Designing an antibody Fv against ribosomal protein bS20

The target is bS20, a protein of the small ribosomal subunit of Mesomycoplasma hyopneumoniae.

Target sequence: MANIKSKIKSITKMQKARARNNAIKSRVKTAIKKAKIAISTDASNKSDLIAKAHSEISKAKSKGVFHKNKANRKISRLNLFANTYTTPAQ

Starting heavy and light variable domains: VH: EVQLVQSGAEVKKPGESLKISCKGSGYTFTHYLLAWVRQMPGKGLEWMGMIIPRLDFPRYSPSFQGQVTISADKSITTAYLQWSSLKASDTAMYYCARDEVRGGRSLDYWGQGTLVTVSS VL: DIVMTQTPLSSPVTLGQPASISCRSSQSVDSEDIERRLSWLQQRPGQPPRLLIYKLSNRFSGVPDRFSGSGAGTDFTLKISRVEAEDVGVYYCMQKEDAPSTFGGGTKVEIK

Predicted structure:
Amino acid sequence: MANIKSKIKSITKMQKARARNNAIKSRVKTAIKKAKIAISTDASNKSDLIAKAHSEISKAKSKGVFHKNKANRKISRLNLFANTYTTPAQ
Amino acid sequence: EVQLVQSGAEVKKPGESLKISCKGSGYTFTHYLLAWVRQMPGKGLEWMGMIIPRLDFPRYSPSFQGQVTISADKSITTAYLQWSSLKASDTAMYYCARDEVRGGRSLDYWGQGTLVTVSS
Amino acid sequence: DIVMTQTPLSSPVTLGQPASISCRSSQSVDSEDIERRLSWLQQRPGQPPRLLIYKLSNRFSGVPDRFSGSGAGTDFTLKISRVEAEDVGVYYCMQKEDAPSTFGGGTKVEIK
Repeated sequence: MANIKSKIKSITKMQKARARNNAIKSRVKTAIKKAKIAISTDASNKSDLIAKAHSEISKAKSKGVFHKNKANRKISRLNLFANTYTTPAQ
Repeated sequence: EVQLVQSGAEVKKPGESLKISCKGSGYTFTHYLLAWVRQMPGKGLEWMGMIIPRLDFPRYSPSFQGQVTISADKSITTAYLQWSSLKASDTAMYYCARDEVRGGRSLDYWGQGTLVTVSS
Repeated sequence: DIVMTQTPLSSPVTLGQPASISCRSSQSVDSEDIERRLSWLQQRPGQPPRLLIYKLSNRFSGVPDRFSGSGAGTDFTLKISRVEAEDVGVYYCMQKEDAPSTFGGGTKVEIK
């Protein structure tokens, strides 16, 4: 005999949490994409966009959307991506 | 050695579609950008756009946005420029060129050009 | 958005004499940025363009030392110290903002 109002409140809370988490994931995906484009084009604002991507990943970690291992892997992979544009001699 | 080899000359009628190609060799295709440049008869160079092959992401100059499609196939190190419906004003020489962005050597190697002639 | 204006449009030159080509940008940009993004191209008759100078003053591989680039602020110059017959063609300056390159209108170098 669970309280019907309590069950409705619990369902609404879960739906709100999913929407928030999806929005956070979307912001991270967008920030990473913008950073990759800026790295690939050597844009003047690439450092700002990389910093923004790191910030969005860290926010997702602190809000529990990503475990720290996933957050660290995303940061590492973005940094590795930046290294593929090192200019070789000749 | 770095080479960009373009597809052969094309003679087309208005309203026809066309896809021309630029094959890169002698370098790691995904580490460089590839640009398309138009030169109308007797005119200067015009930047059309580019592809970031590693991201499969094109960028266009405002004048060409919506007029052409730029793409690449990494597995055969080839970039493409395509029109869905050619106009007589598309008659021009089309070049591809490589962009070494980080080293500052933009458009360091060029293809031989593809002459596109559109006439009724 | 930066417009590159080249002068002269045509530069007839006697063999062995110097040539000077000017390029002016529509905006005064940070000299570090413009030096990083300013290039000169050569297009010989019937040939594709080729890179001559990048980052304002660096000669690309295989470019003879008679070609030199310089400039500051909004004004940039390509110099050919002694023009040779093979230098006939059209020369373009090029600069790149965070977007695709923009070209100058070109300067034709020809032998008198």

Numbering runs sequentially along each chain, not by an antibody scheme. The site on the target spans two helical stretches, K33 to T41 and F81 to Y85, and the loop residues D42, A43 and S44. At the start, the binder's heavy chain covers the helices and its light chain meets the loop. Nothing here is measured in a laboratory: a model predicts every structure and every effect.

Problem: Categorise heavy G104H with light D33Y: affinity-enhancing, affinity-reducing, or affinity-neutral.

Solution: Affinity-enhancing, by prediction, and the variant becomes the running best. Heavy H104 in CDR-H3 grazes target D42, where glycine had no stable contact. Light position 33 in CDR-L1 has no lasting partner before or after, but light R37 gains a salt bridge to target D42. Removing a negative charge may suit this acidic spot, though neither replacement is tested alone.

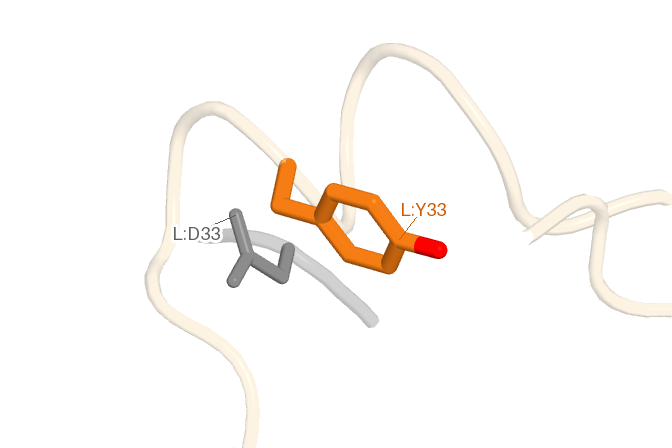
Light D33Y, with the old side chain gray and the new one orange; target residues, otherwise blue, are too distant to be drawn. These views use one predicted model apiece and draw its polar contacts as dashes; the description keeps to bonds found in a majority of the models.

Problem: Could light V29L with light D98S cost the binder some of its grip on the target?

Solution: Yes, the predicted grip loosens, and the pair is dropped. Light D98 in CDR-L3 rests against target A43 and S44 and hydrogen-bonds to the latter. The shorter serine keeps none of this, which may matter in this setting. Light position 29 in CDR-L1 stays off the target.

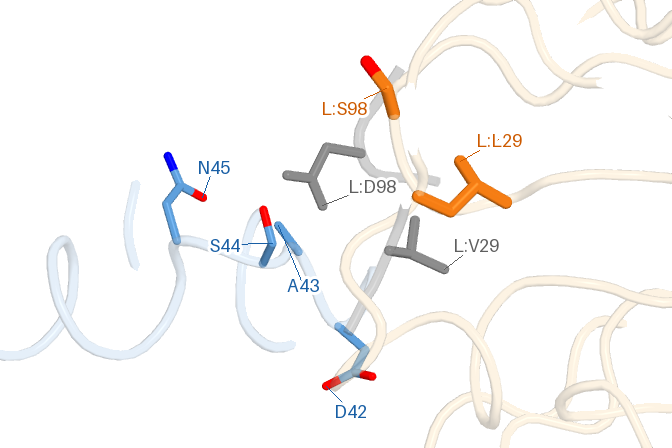
Light D98S and V29L with target D42, A43, S44 and N45.

Problem: Describe how the variant with heavy R54E and heavy F57K binds compared with the running best.

Solution: It is predicted to bind far more weakly and is discarded. In CDR-H2, heavy R54 lies against target F81 and hydrogen-bonds to target T84, while heavy F57 covers target I37. The variant cannot be placed reliably. A reversed charge and a lost aromatic ring plausibly suit this largely nonpolar patch poorly.

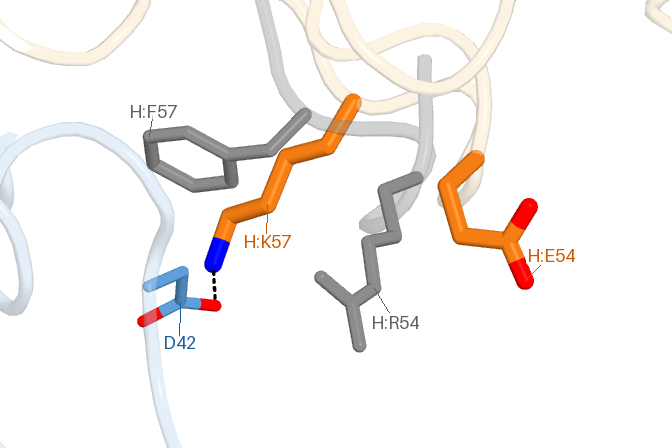
Heavy F57K and R54E with target D42, the old binder overlaid on the new pose.

Problem: Say whether heavy L55V with heavy H104K raises binding.

Solution: It doesn't; predicted binding falls sharply, and the running best stands. Heavy L55 in CDR-H2 spans both helices, touching target K36, I37 and F81, whereas heavy H104 only brushes target D42. Valine may be too short to bridge the helices, but the new pose is uncertain and the lysine could share the blame.

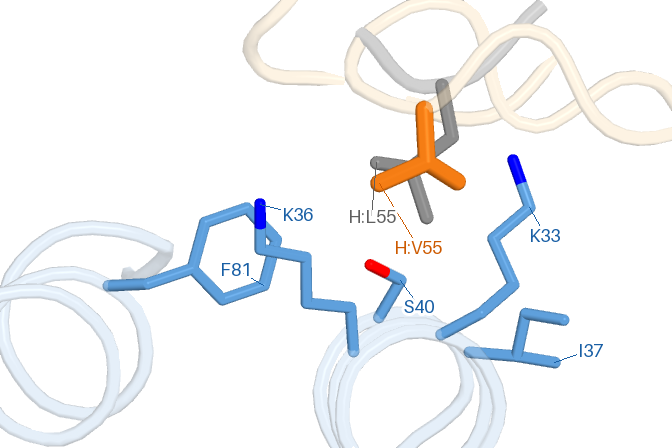
Heavy L55V with target K33, K36, I37, S40 and F81.

Problem: Where does the variant with heavy R102Q and light K96L land relative to the running best?

Solution: Far below it in predicted binding, so it is set aside. Heavy R102 in CDR-H3 leans on target Y85, and light K96 in CDR-L3 just reaches target T41. Both replacements remove a positive charge, and glutamine offers an aromatic ring less surface than arginine does. No dependable pose shows which loss matters.

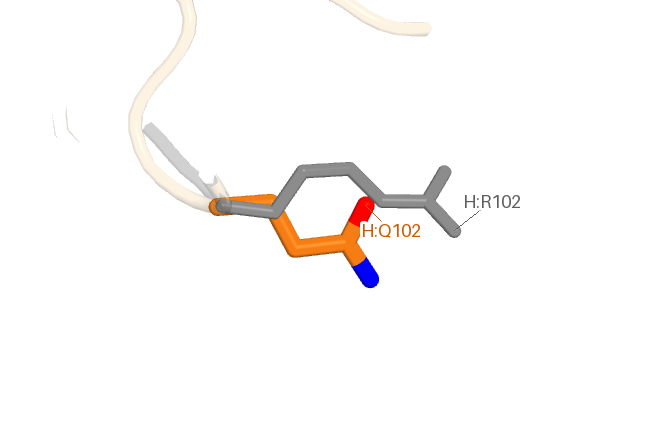
Heavy R102Q, the old binder overlaid on the new pose, with no target residue near enough to draw.

Problem: How do heavy H31V and heavy R102Y change affinity for the target?

Solution: They are predicted to lower it greatly, and neither is kept. Heavy H31 in CDR-H1 skims target Y85, the ring that heavy R102 lies against. The new contacts are unresolved. Another large loss involving heavy R102 suggests that tyrosine cannot stand in for the flexible, charged arginine, although the valine may contribute.

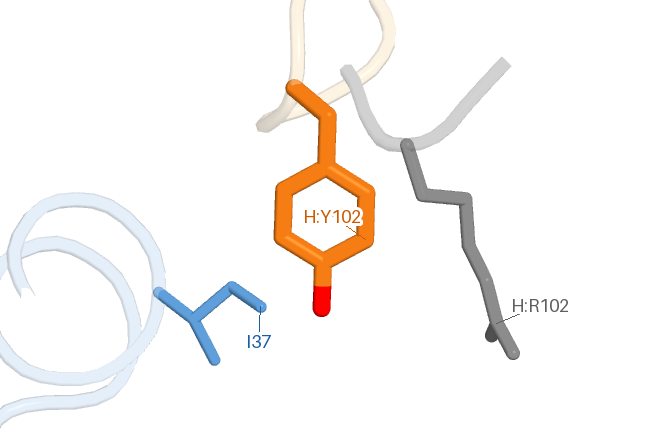
Heavy R102Y with target I37, the old binder overlaid on the new pose.

Problem: Categorise heavy M50Y with light R36K: affinity-enhancing, affinity-reducing, or affinity-neutral.

Solution: Affinity-reducing in the model, so the pair is dropped. Heavy Y50 in CDR-H2 presses on target T41, which methionine only grazed, while light K36 in CDR-L1 loses the arginine's faint touch on target D42. Heavy I52 slips off target T41, and heavy V101 off target S40 and D42, so the bulky ring may displace its neighbours.

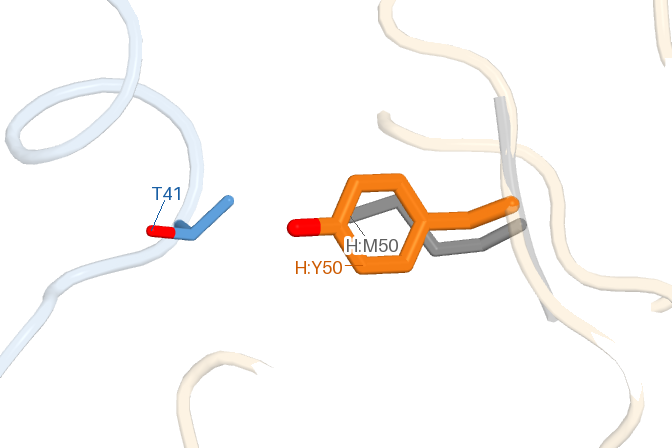
Heavy M50Y with target T41.

Problem: Could heavy V101L with heavy R102M cost the binder some of its grip?

Solution: Yes, the computed grip loosens greatly, and the running best stays. In CDR-H3, heavy V101 fits against target S40 and D42, and heavy R102 against target Y85. Leucine adds bulk, and methionine keeps much of arginine's length without its charge or hydrogen-bond donors. Either could explain why no clear pose emerges.

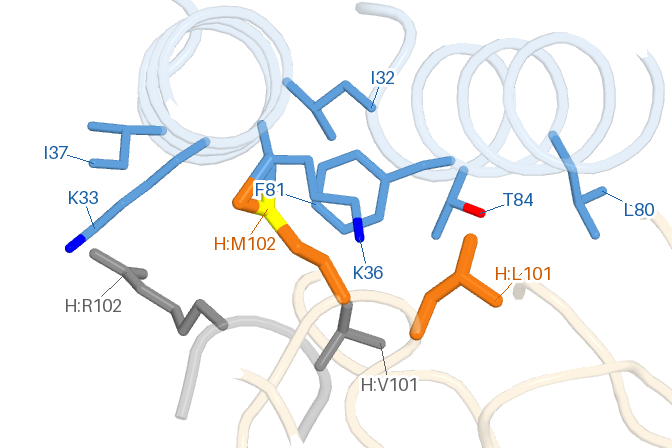
Heavy R102M and V101L with target residues including K36, I37, F81 and T84, the old binder overlaid on the new pose.

Problem: Describe how the variant with heavy R54M and heavy F57K binds compared with the running best.

Solution: It is expected to bind far more weakly and is rejected. The CDR-H2 contacts with target I37, F81 and T84 give way to an unreliable pose. Heavy F57K has now fared badly beside both an acidic and a nonpolar heavy residue 54, casting suspicion on lysine as a partner for the hydrophobic target I37.

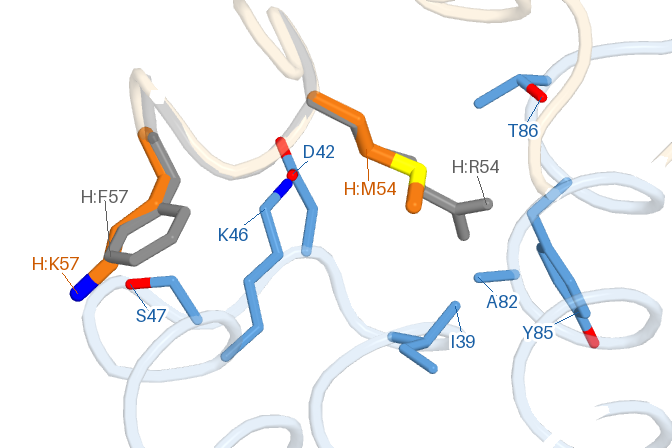
Heavy R54M and F57K with target residues including I39, D42, K46 and Y85, the old binder overlaid on the new pose.

Problem: Say whether heavy V101T with light L56V raises binding.

Solution: It doesn't; predicted binding is about flat, and the variant is not adopted. Threonine resembles valine in shape but carries a hydroxyl. Heavy T101 trades packing against target S40 and D42 for a hydrogen bond to the S40 backbone and contact with target T41. Light position 56 in CDR-L2 stays clear of the target. Light D98 loses some hold on target S44, perhaps offsetting the gain.

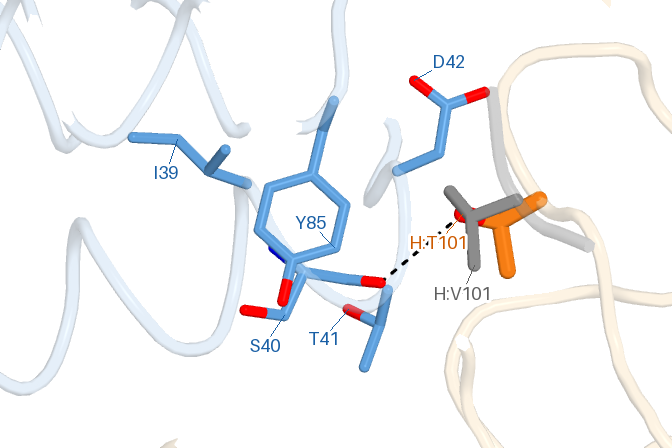
Heavy V101T with target I39, S40, T41, D42 and Y85.

Problem: Where does the variant with heavy V101T and light K96R land relative to the running best?

Solution: Above it in predicted binding, and both replacements carry forward. Heavy T101 again bonds to the backbone of target S40. Light R96 hydrogen-bonds to the backbone of target T41, a residue that lysine scarcely reached, and heavy H104 gains a bond to target D42. Comparison with the previous variant points to arginine's longer reach, possibly acting together with the threonine.

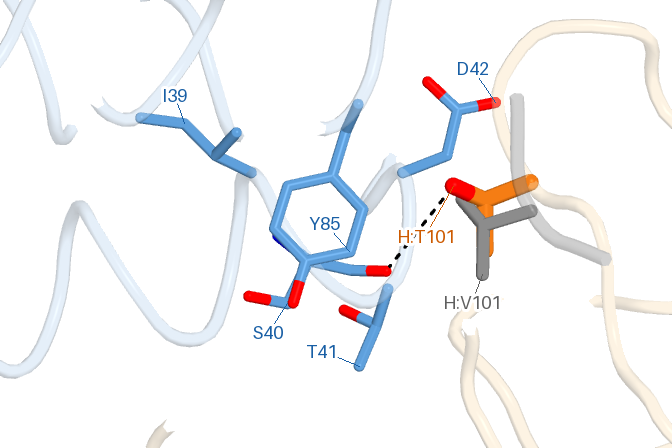
Heavy V101T with target I39, S40, T41, D42 and Y85.

Problem: How do light I34E and light D98S change affinity for the target?

Solution: They lower it steeply in the prediction and are discarded. Light I34 in CDR-L1 has no regular target contact, while light D98 holds target A43 and S44. The variant has no trustworthy pose. Lost bonds to the target loop may contribute, or the new charge may unsettle CDR-L1.

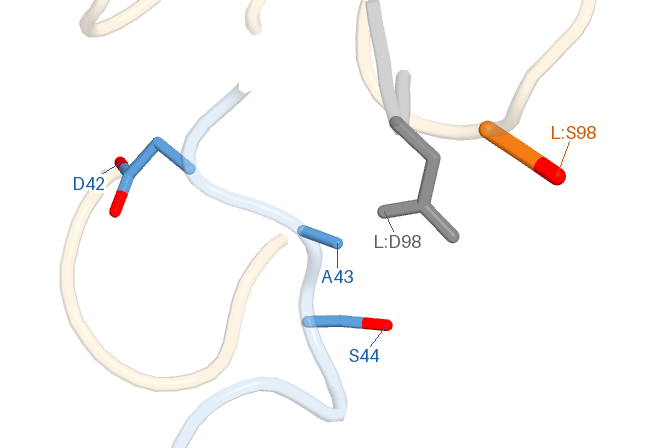
Light D98S with target D42, A43 and S44.

Problem: Categorise light Y33F with light S101L: affinity-enhancing, affinity-reducing, or affinity-neutral.

Solution: Strongly affinity-reducing, as modelled, so neither is kept. Light Y33 by now rests on target S44, and phenylalanine removes only its hydroxyl. Light S101 in CDR-L3 has no target partner, though a larger leucine might distort its loop. The new pose is uncertain, and the contacts do not explain so large a loss.

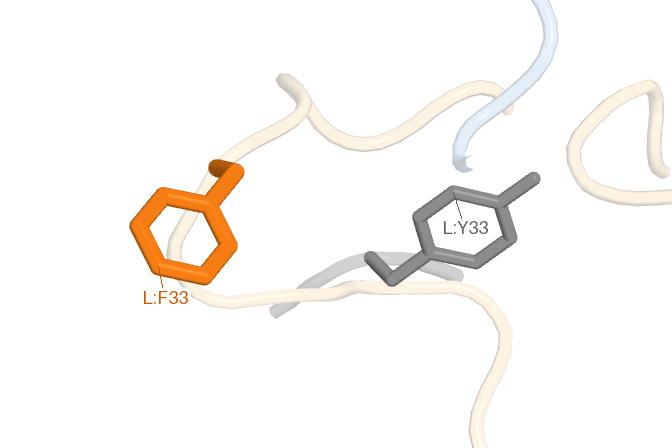
Light Y33F, the old binder overlaid on the new pose, with no target residue near enough to draw.

Problem: Could heavy E100D with light Y33F cost the binder some of its grip?

Solution: No, the predicted grip stays about as before, and the running best is unchanged. Light F33 touches target A43 as well as S44, so the hydroxyl looks dispensable. Neither acid at heavy position 100 in CDR-H3 engages the target steadily. This makes light S101L the likelier cause of the previous loss.

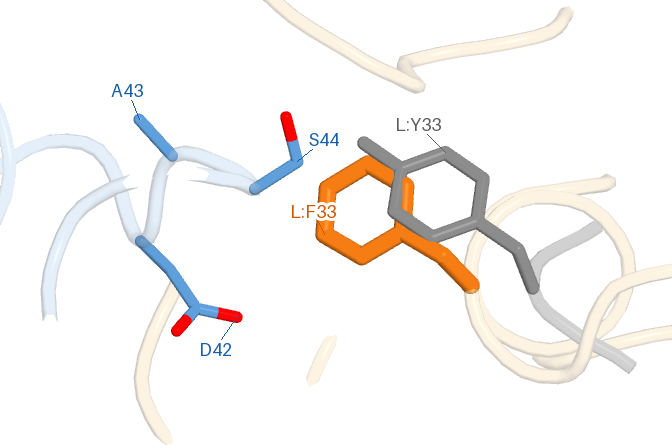
Light Y33F with target D42, A43 and S44.

Problem: Describe how the variant with heavy R54A and light R37G binds compared with the running best.

Solution: It is computed to bind about as well and is not adopted. Heavy A54 loses the hydrogen bond to target T84 and only skims target F81 and Y85. Light G37 in CDR-L1 gives up the salt bridge and backbone bond to target D42. New hydrogen bonds, from heavy R102 to target T84 and light D98 to target T41, may compensate. Neither replaced arginine appears essential here.

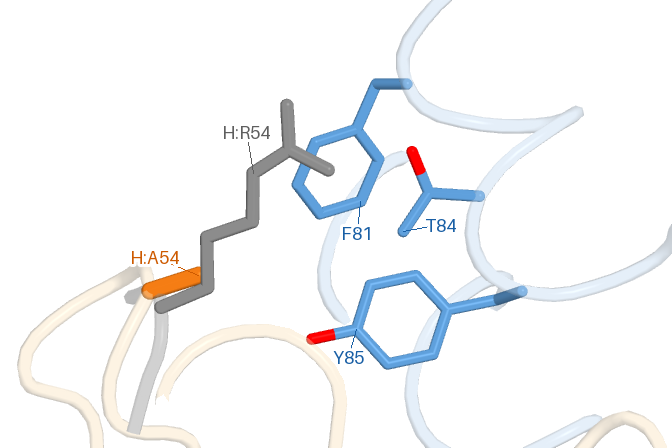
Heavy R54A with target F81, T84 and Y85.

Problem: Say whether heavy R54Y with heavy E100F raises binding.

Solution: It doesn't; it lowers predicted binding, and the pair is dropped. Heavy Y54 still meets target F81 but loses target T84. Heavy F100, unlike the glutamate, lies along the target's tail from T87 to Q90. Meanwhile heavy H31, L33 and M50 lose their packing against target T84, S40 and T41 respectively. Contact with the tail seems a poor exchange for contact with the helices.

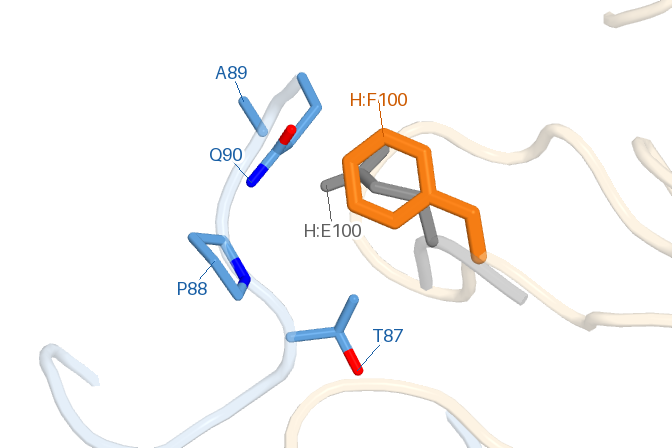
Heavy E100F with target T87, P88, A89 and Q90.

Problem: Where does the variant with heavy G103Y and light P100S land relative to the running best?

Solution: Above it, by prediction, and it takes over as the running best. Neither old residue has a stable target contact. Heavy Y103 in CDR-H3 just brushes target T87 and P88, and light S100 in CDR-L3 stays away. Heavy T101 gains contact with target Y85 and heavy R102 a bond to the backbone of target N83, while light R37 and D98 each lose a hydrogen bond. Replacing glycine and proline alters backbone freedom, so either replacement may act through loop shape.

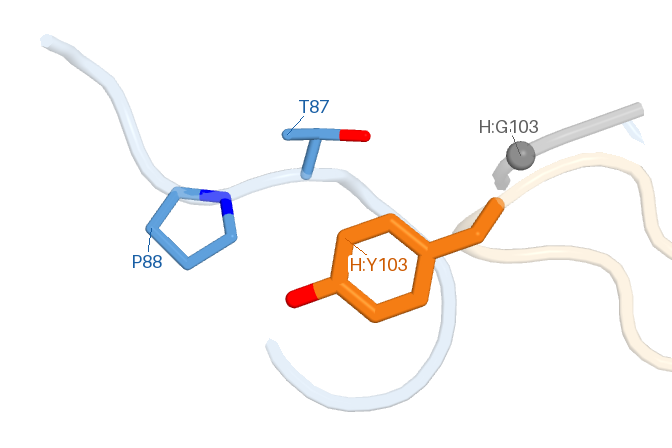
Heavy G103Y with target T87 and P88.

Problem: How do light V29L and light D98S change affinity when made on this running best?

Solution: They leave predicted affinity about unchanged and are not kept. Light L29 again stays off the target. Light S98 only grazes target T41 to S44, giving up packing on target A43 and a bond to the S44 backbone. The same pair was costly earlier. Now the aspartate has less to lose, and new bonds from light R36 and R37 to target D42 may cover the gap.

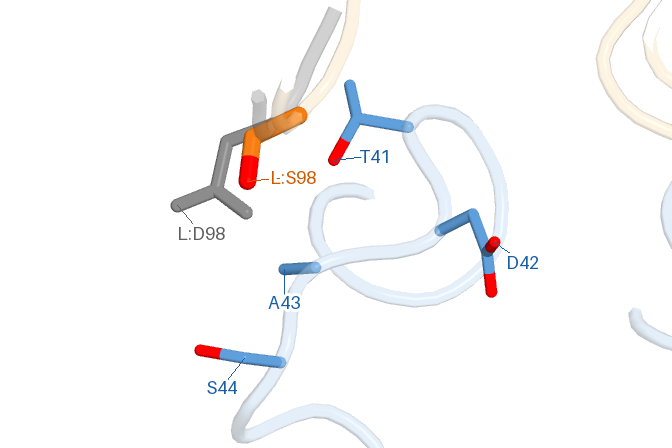
Light D98S with target T41, D42, A43 and S44.

Problem: Categorise heavy H104N with light Y33F: affinity-enhancing, affinity-reducing, or affinity-neutral.

Solution: Affinity-neutral in the model, so the running best stands. Heavy N104 brushes target D42 as histidine does, and light F33 lies on target S44 as tyrosine does. A polar side chain and an aromatic ring appear to preserve the respective roles.

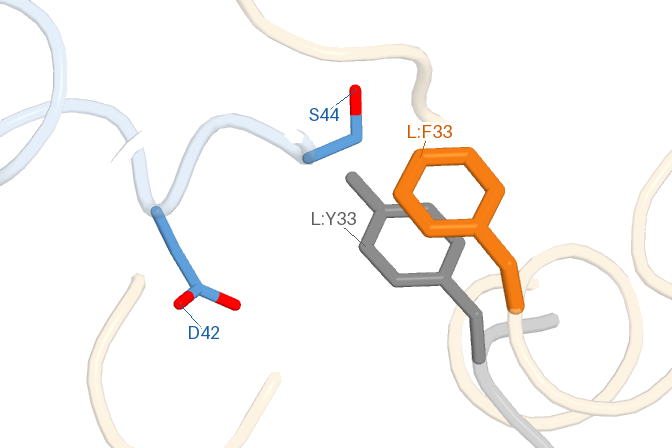
Light Y33F with target D42 and S44.

The best design overall carries heavy V101T, G103Y and G104H with light D33Y, K96R and P100S. It is predicted to bind far better than the start, with a confidently modelled interface.

Final sequences: VH: EVQLVQSGAEVKKPGESLKISCKGSGYTFTHYLLAWVRQMPGKGLEWMGMIIPRLDFPRYSPSFQGQVTISADKSITTAYLQWSSLKASDTAMYYCARDETRYHRSLDYWGQGTLVTVSS VL: DIVMTQTPLSSPVTLGQPASISCRSSQSVDSEYIERRLSWLQQRPGQPPRLLIYKLSNRFSGVPDRFSGSGAGTDFTLKISRVEAEDVGVYYCMQREDASSTFGGGTKVEIK

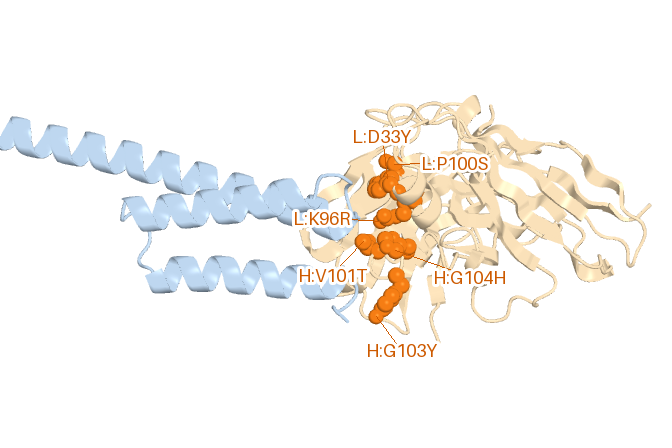
The whole final complex, with the target pale blue, the binder pale orange and side chains that differ from the start as orange spheres.

On the target's helices, the predictions favor a hydrophobic cover: heavy L55 across target K36, I37 and F81, heavy I52 and F57 on target I37, and heavy L33 on target S40 and T41. Near the helix ends they favor side chains that hydrogen-bond to the backbone: heavy T101 to target S40, light R96 to target T41, and heavy R102 to target N83, T84 and T86 while it lies on target Y85. Because replacements come in pairs, these individual roles are inferences.

Around the target's D42 to S44 loop, the predictions allow more freedom. Either tyrosine or phenylalanine serves at light 33, and histidine or asparagine at heavy 104. The value of light D98 depends on its surroundings, and light R37, like heavy R54 on the helix, can be spared despite its bonds.

The predictions argue against replacing heavy R102, putting lysine at heavy 57, shortening heavy L55, adding bulk at heavy 50 or light 101, and placing an acid at light 34. They also disfavor reaching for the target's tail at the expense of its helices.